User: A phenylalanine juts from one helix of my target, a bacterial RelA/SpoT domain-containing protein. How does my 79-residue minibinder fit around it?

The target sequence: MASQDYETEKVAFRDFYDTSWDIMDAARNAFLTLVRSLLATDPAIAGAKVEGRVKEREECLSKFRLKYLTVLESEKTAYSIRDHISDLIGLRIVCFYEDDVERVKALI

The starting binder: QIVYDLDLEIPEEMPEDLKGEPVEPGGGYSPFLQLAFETAARLRADPKDPAALALARRILKHAIKRSYAKEAGEEDDWQ

Predicted starting complex, target first:
């Protein structure tokens, strides 16, 4: 249930995050493995590195506070922190050449 | 050095091309996130499940994609 109380919503988010940790980690692994398999099909993307992560819980809260809290408080509507975190699972592909970035985007 | 970030973003509604997929209600997740989690659970149980792999590929296509240049040694907020 959403509210207008930041401390209440932090507690709710922490519970959501902690309860969801196992399946978020499974998602990280599944999608990381898929991306690696896709990139392996194109030898022209030599040197690309792939990593995956579940965003750290307190970093999620820090991002919410910095980007959304002031605006949401000014709107005076109920909110839920989880609804504003879109990068719980992140995959990072590191390329050395700009043309490689465009090839990666096309593959995924 | 160019860093290409790929985030799984959770829209409020299921993307149109995924609306036919069965998703169990409940759990407190959006339908899209629930589908991603169910697919991940299937792949954890059977990493070569061809239907789950195909579904994961379709899910990945909806991920928000960002790219940006990053200098060697530059700190960021990846974590």
């Amino acid at each position: 249930m959403a509210s207008q109380d930041y401390e209440t919503e932090k507690v709710a988010f922490r519970d959501f995050y902690d309860t969801s940790w196992d399946i978020m980690d499974a998602a990280r692994n599944a999608f990381l493995t898929l991306v690696r398999s896709l990139l392996a099909t194109d030898p022209a993307i030599a040197g690309a590195k792939v990593e995956g992560r579940v965003k750290e819980r307190e970093e999620c809260l820090s991002k919410f506070r910095l980007k959304y809290l002031t605006v949401l408080e000014s709107e005076k509507t109920a909110y839920s922190i989880r609804d504003h975190i879109s990068d719980l699972i992140g995959l990072r592909i590191v390329c050395f050449y700009e043309d490689d970035v465009e090839r990666v985007k096309a593959l995924i | 050095q160019i860093v290409y970030d790929l985030d799984l973003e959770i829209p409020e509604e299921m993307p149109e091309d995924l609306k036919g997929e069965p998703v169990e209600p409940g759990g407190g997740y959006s339908p899209f996130l629930q589908l991603a989690f169910e697919t991940a659970a299937r792949l954890r149980a059977d990493p070569k499940d061809p239907a789950a792999l195909a579904l994961a590929r379709r899910i990945l296509k909806h991920a928000i994609k960002r790219s940006y240049a990053k200098e060697a040694g530059e700190e960021d907020d990846w974590q």

Reply: That is the target's Phe31, surrounded by the binder's Leu8, Ala36, Ala56 and Ile59. Nearby, the binder's first strand pairs with the target strand running from Ile89 to Cys95. All structures and outcomes here are computed predictions, untested by experiment. Each variant changes the template, meaning the best binder so far.

User: What does I2V do to the strength of the complex?

Reply: Nothing notable is predicted. Valine keeps this first-strand position's backbone hydrogen bond to target Cys95 and its contact with Val101, and also touches Glu98. Both side chains are branched and suit a strand.

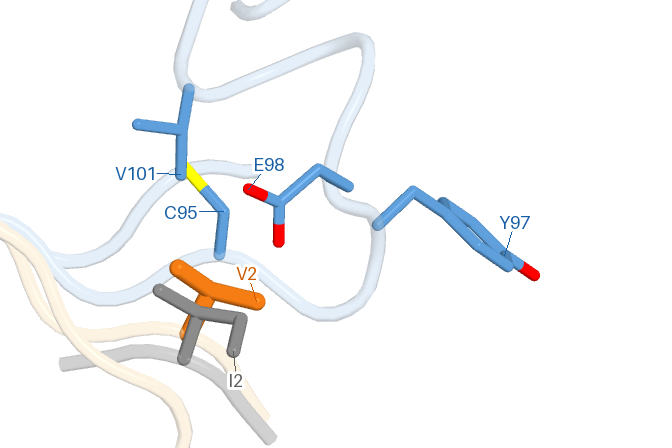
I2V near target Cys95, Glu98 and Val101, with the old side chain gray, the new one orange and target residues blue. Throughout, dashed lines are the polar contacts of just the one model drawn; the description keeps to bonds found in a majority of the models.

User: Does D7I do anything to binding at all?

Reply: Not really, it is predicted to be neutral. On the same strand, Asp7 lies near the like charge of target Asp87. Isoleucine keeps the contact without the charge, so that repulsion probably costs little.

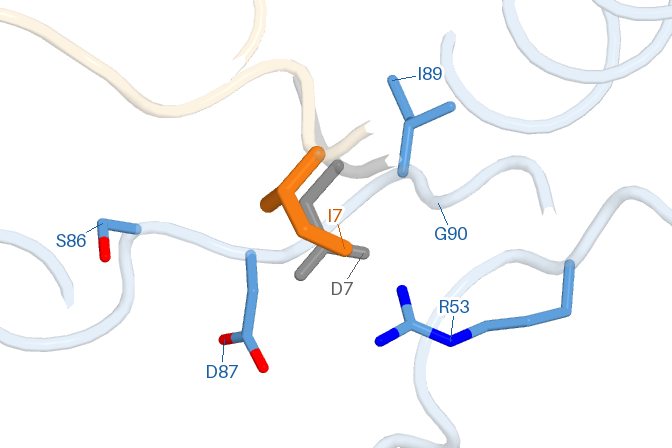
D7I near target Ser86 and Asp87.

User: Should I expect Y4D to leave binding intact, or change it?

Reply: Expect it to change for the worse. Tyr4 lies against target Ile93, Val104, Lys105 and Ile108. Aspartate keeps only the backbone bond to Ile93, and binder Tyr68 also loses its hydrogen bond to target Arg92. A charged group is probably a poor fit for this largely greasy patch. Tyrosine stays.

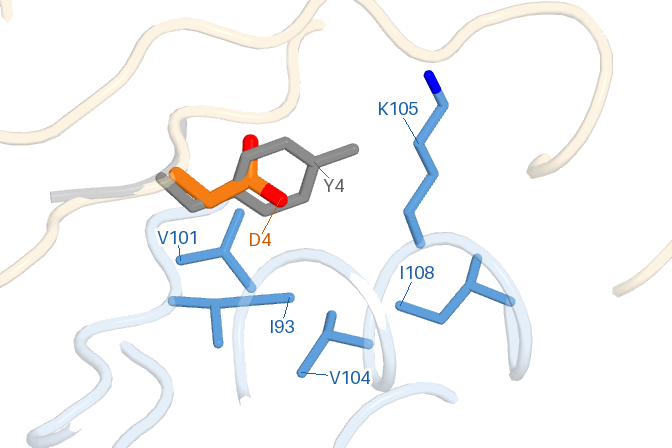
Y4D near target Ile93, Val104, Lys105 and Ile108.

User: Where does the D5N variant land relative to the template?

Reply: Above it in predicted binding, so it becomes the template. This strand position trades a salt bridge with target Arg92 for an uncharged contact, while binder Gln1 gains target Phe96 and binder Leu8 gains target Leu91. The strand appears to slide along its partner, perhaps freed by losing the salt bridge.

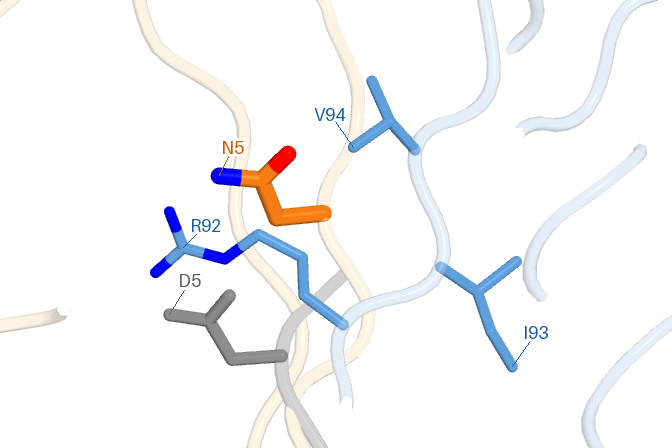
D5N near target Arg92 and Val94, with the old binder laid onto the new pose.

User: Should I expect L6I to boost binding?

Reply: No, expect no change. In this template, Leu6 makes the strand's backbone bond to target Ile93 and rests against Val104 and Lys105. Isoleucine, similarly hydrophobic, does the same and also reaches Val101.

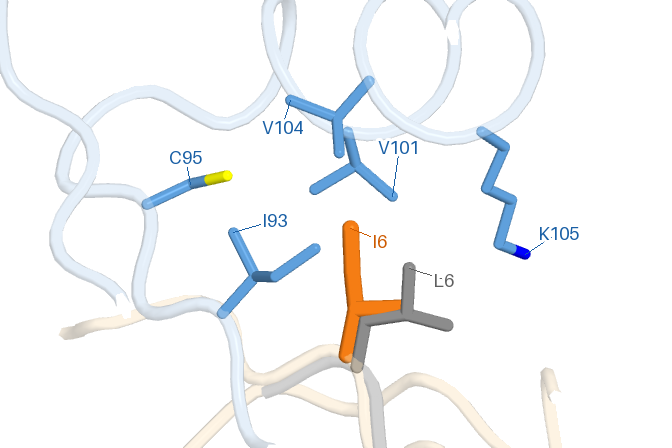
L6I near target Ile93, Val101, Val104 and Lys105.

User: Pick the word for the F37H variant's binding: stronger or weaker?

Reply: Stronger, by prediction, and it becomes the template, carrying D5N along. Phe37, on the binder's first helix, contacts target Ile23, Met24, Ala27 and Ile89, whereas the more polar histidine only grazes Ala30. The binder shifts, and its Ile2 replaces Tyr4 as backbone partner of target Cys95, as at the start. The gain may come from this repositioning, since histidine's own contacts don't explain it.

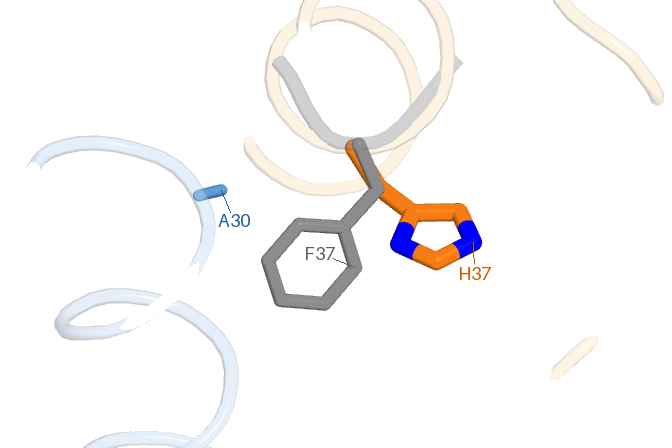
F37H near target Ala30, with the old binder laid onto the new pose.

User: What does A40M do to the strength of the complex?

Reply: Little, in the prediction. Ala40, on the first helix, faces target Ala30 and Thr33. Methionine extends to Asn29 too, so there seems to be room for a longer side chain, but no reward.

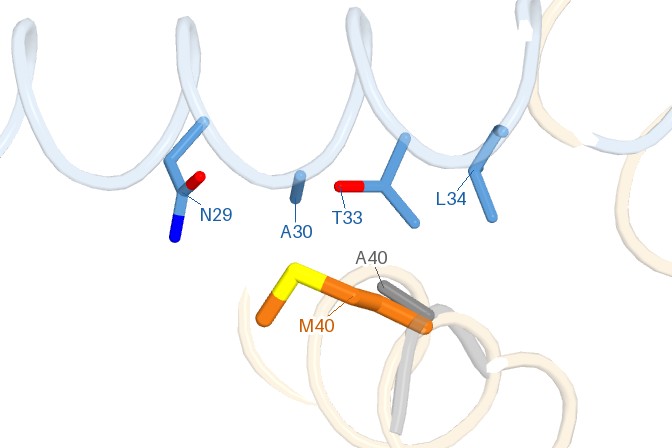
A40M near target Asn29, Ala30 and Thr33.

User: Does I64V affect binding at all?

Reply: Not appreciably, as modelled. Ile64, in a binder loop, only brushes target Ile108, and the shorter valine has no lasting contact. There was probably little to lose.

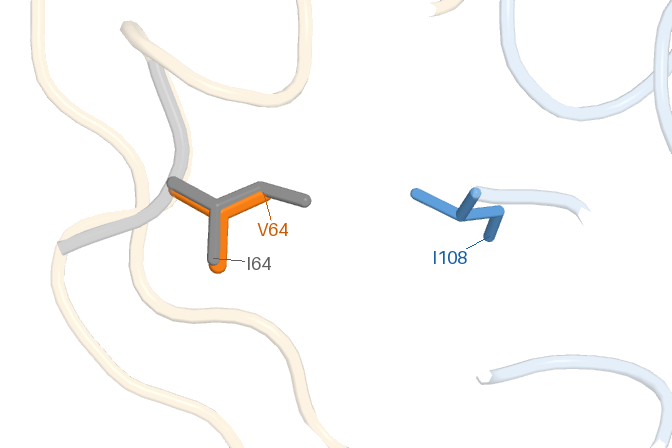
I64V near target Ile108.

User: Should I expect R44Y to preserve binding or alter it?

Reply: Expect it to be preserved. From the first helix, Arg44 touches and hydrogen-bonds to target Thr33. Tyrosine does both as well, suggesting the positive charge is dispensable.

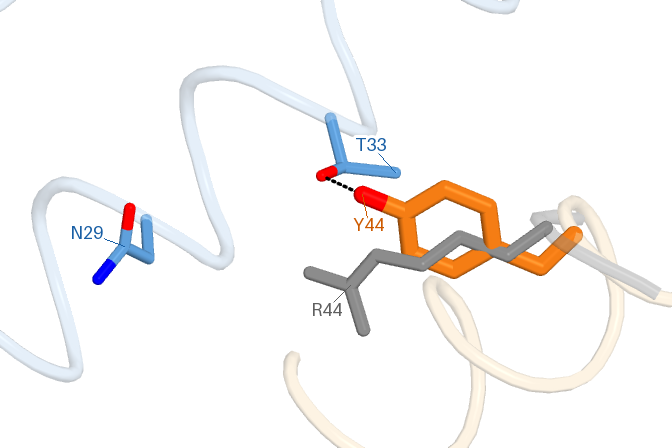
R44Y near target Asn29 and Thr33.

User: Where does the F32Y variant land against the template?

Reply: On par in predicted binding. Either ring at this first-helix position lies against target Phe31, and the added hydroxyl finds no hydrogen-bond partner on the target.

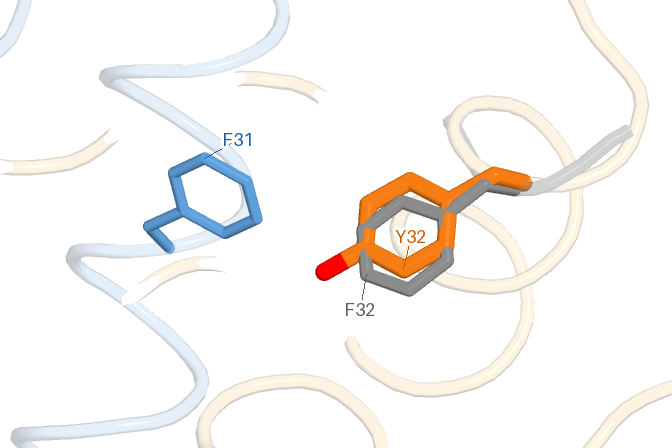
F32Y beside target Phe31.

User: Is R57D likely to boost binding?

Reply: No, it is expected to stay about the same. Arg57, on the second helix, touches target Leu38 and hydrogen-bonds to the backbone of Ala106 and Leu107. Aspartate keeps only the Leu38 contact. Those bonds may be worth little because water competes for them.

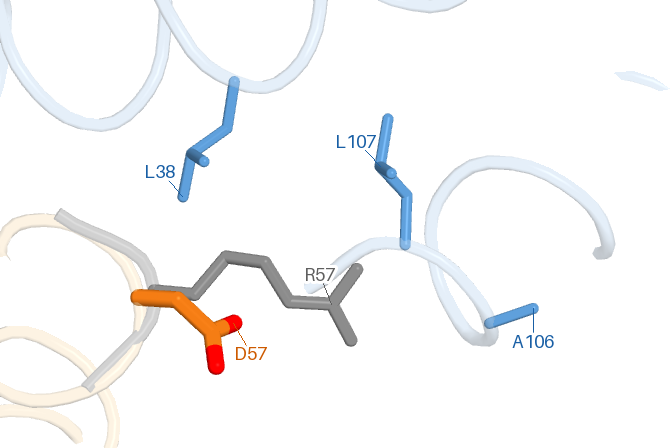
R57D near target Leu38, Ala106 and Leu107.

User: Stronger or weaker for A40S?

Reply: Neither; the prediction is about equal. Serine is small enough to keep alanine's contacts with target Ala30 and Thr33. As with methionine, this helix position seems tolerant.

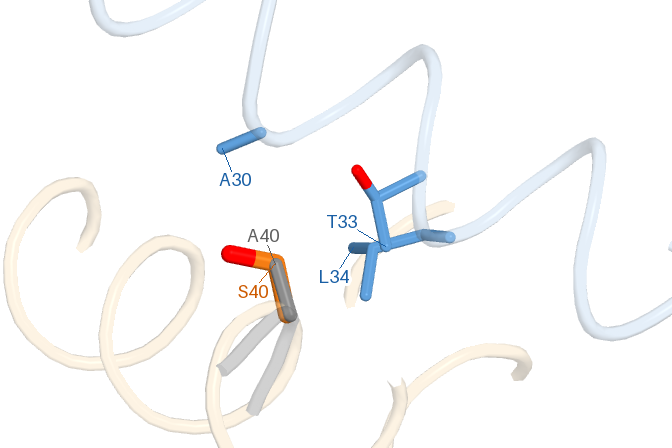
A40S near target Ala30 and Thr33.

User: What does R44K do to the complex's strength?

Reply: Nothing much is predicted. Lysine still touches target Thr33 but loses arginine's hydrogen bond, so that bond also appears optional.

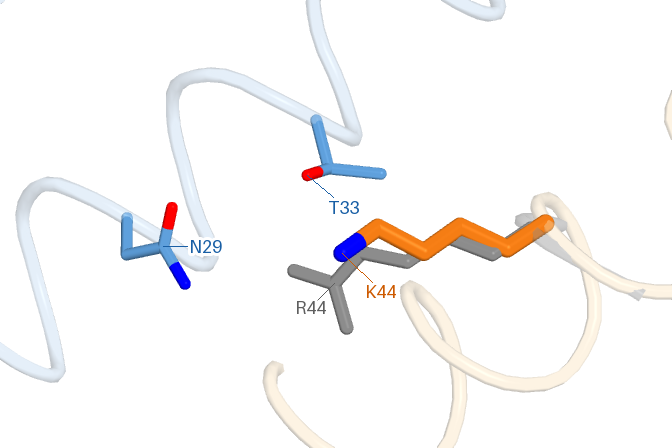
R44K near target Asn29 and Thr33.

User: Does R57K do anything to binding?

Reply: Not really, it is modelled as neutral. Lysine keeps the bond to the backbone of target Ala106, loses the one to Leu107, and touches Ile108 instead of Leu38. Neither charge seems favored at this position.

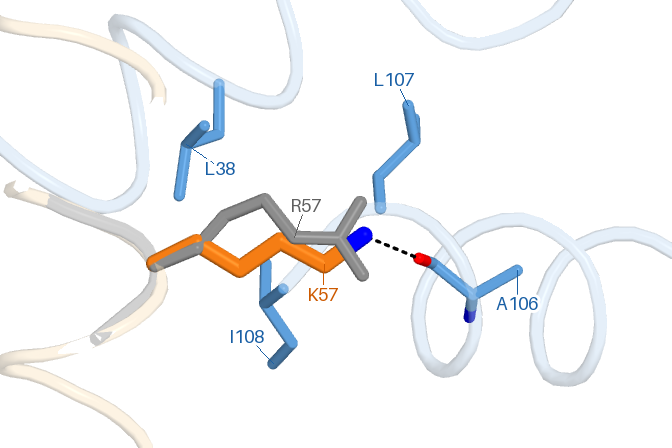
R57K near target Leu38, Ala106, Leu107 and Ile108.

User: Will D77E leave binding intact, or change it?

Reply: It is predicted to leave it intact. In the binder's tail, Asp77 makes a backbone bond with target Lys55 and a salt bridge with Lys63. The longer glutamate adds a bridge to Lys67 but remains near the like charge of Asp87. Surface salt bridges often add little.

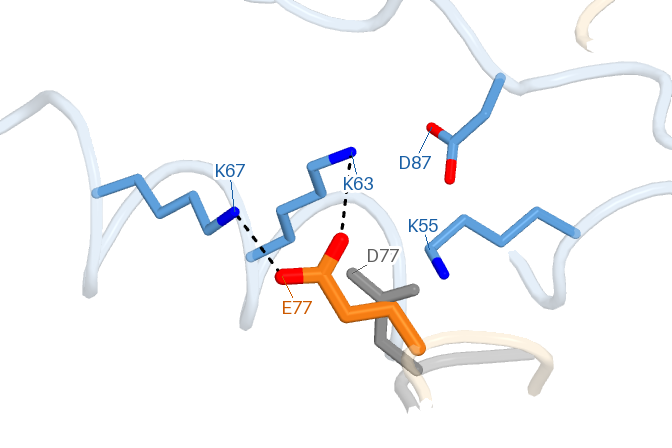
D77E near target Lys55, Lys63, Lys67 and Asp87.

User: Where does the A56T variant fall relative to the template?

Reply: Level with it, by prediction. Like alanine, threonine on the second helix meets target Leu34 and Leu38. Its binder neighbors Leu53, Arg57 and Ile59 give up some contact, perhaps to accommodate the extra bulk.

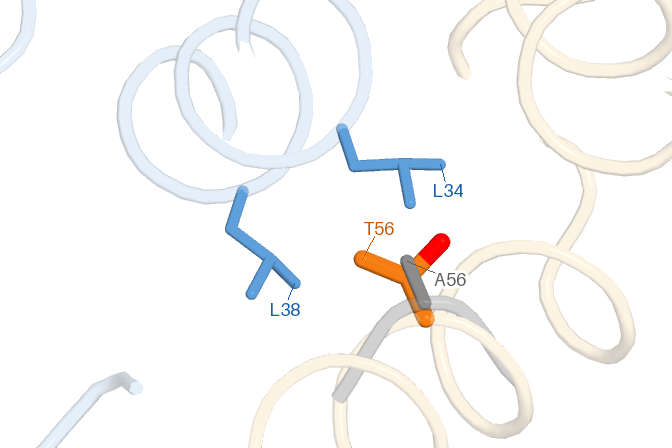
A56T near target Leu34 and Leu38.

User: Should I expect a boost from Q1L?

Reply: No, expect similar binding. Glutamine and leucine both rest on target Phe96. The chain's end is probably too exposed for a greasier side chain to pay off.

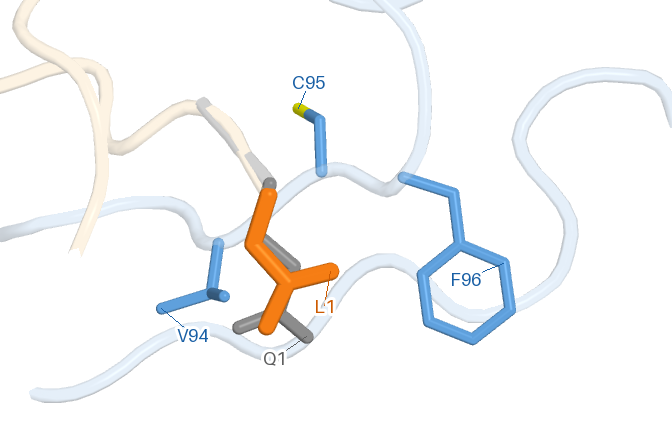
Q1L near target Val94, Cys95 and Phe96.

User: Is the Y4V variant's binding stronger or weaker?

Reply: Neither, as predicted. Valine keeps the backbone bond to target Ile93 and touches Val101, but loses tyrosine's side-chain contacts with Ile93, Val104 and Lys105. This suggests that aspartate suffered from its charge or poor strand preference more than from lacking a ring, though it was tried on an earlier template.

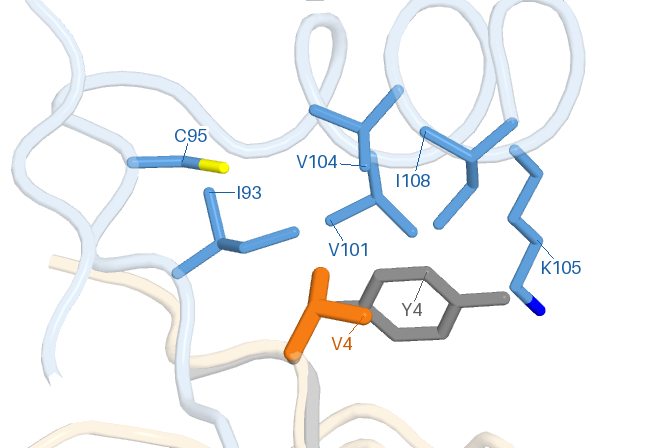
Y4V near target Ile93, Val101, Val104 and Lys105.

User: What does K65A do to the strength of the complex?

Reply: Nothing notable is expected. Lys65, on the binder's second strand, touches target Ser86, which alanine no longer reliably reaches. The contact seems peripheral.

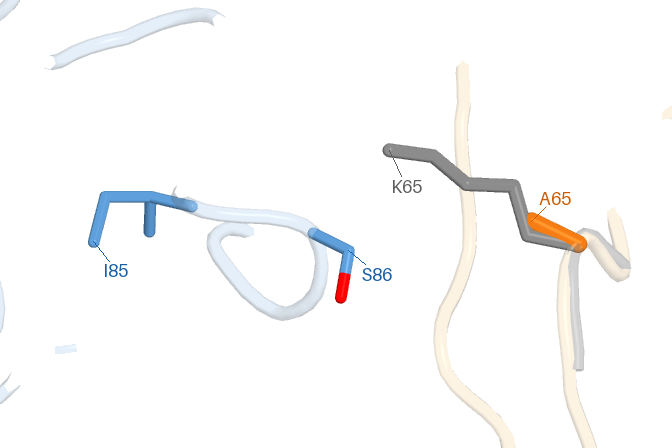
K65A near target Ile85 and Ser86.

User: Which design is best overall?

Reply: The one carrying D5N and F37H. It is predicted to bind far better than the start, and its interface is modelled with confidence.

Its sequence: QIVYNLDLEIPEEMPEDLKGEPVEPGGGYSPFLQLAHETAARLRADPKDPAALALARRILKHAIKRSYAKEAGEEDDWQ

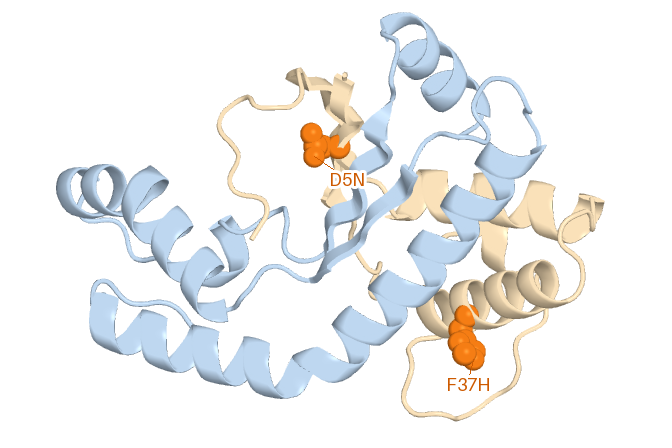
The final complex, with the target pale blue, the binder pale orange and side chains that differ from the start as orange spheres.

User: So what does this target want from a binder?

Reply: The predictions favor a strand whose positions 2, 4, 6 and 8 bond through the backbone to target Cys95, Ile93, Leu91 and Ile89. Hydrophobic side chains suit these positions, with valine enough at 2 or 4. Binder Leu8 and Phe32 cover target Phe31, and the second helix sets Leu53, Ala56, Ile59 and Leu60 against the patch formed by target Leu34, Val35 and Leu38. Binder Trp78 lies across the target's strands, though it was never varied.

The models prefer neutral asparagine to aspartate at binder position 5, and histidine to phenylalanine at 37, apparently through how the whole binder sits. Positions 40, 44 and 57 accept varied side chains. Avoid aspartate at position 4, and don't count on extra salt bridges or contacts at the rim to raise predicted affinity.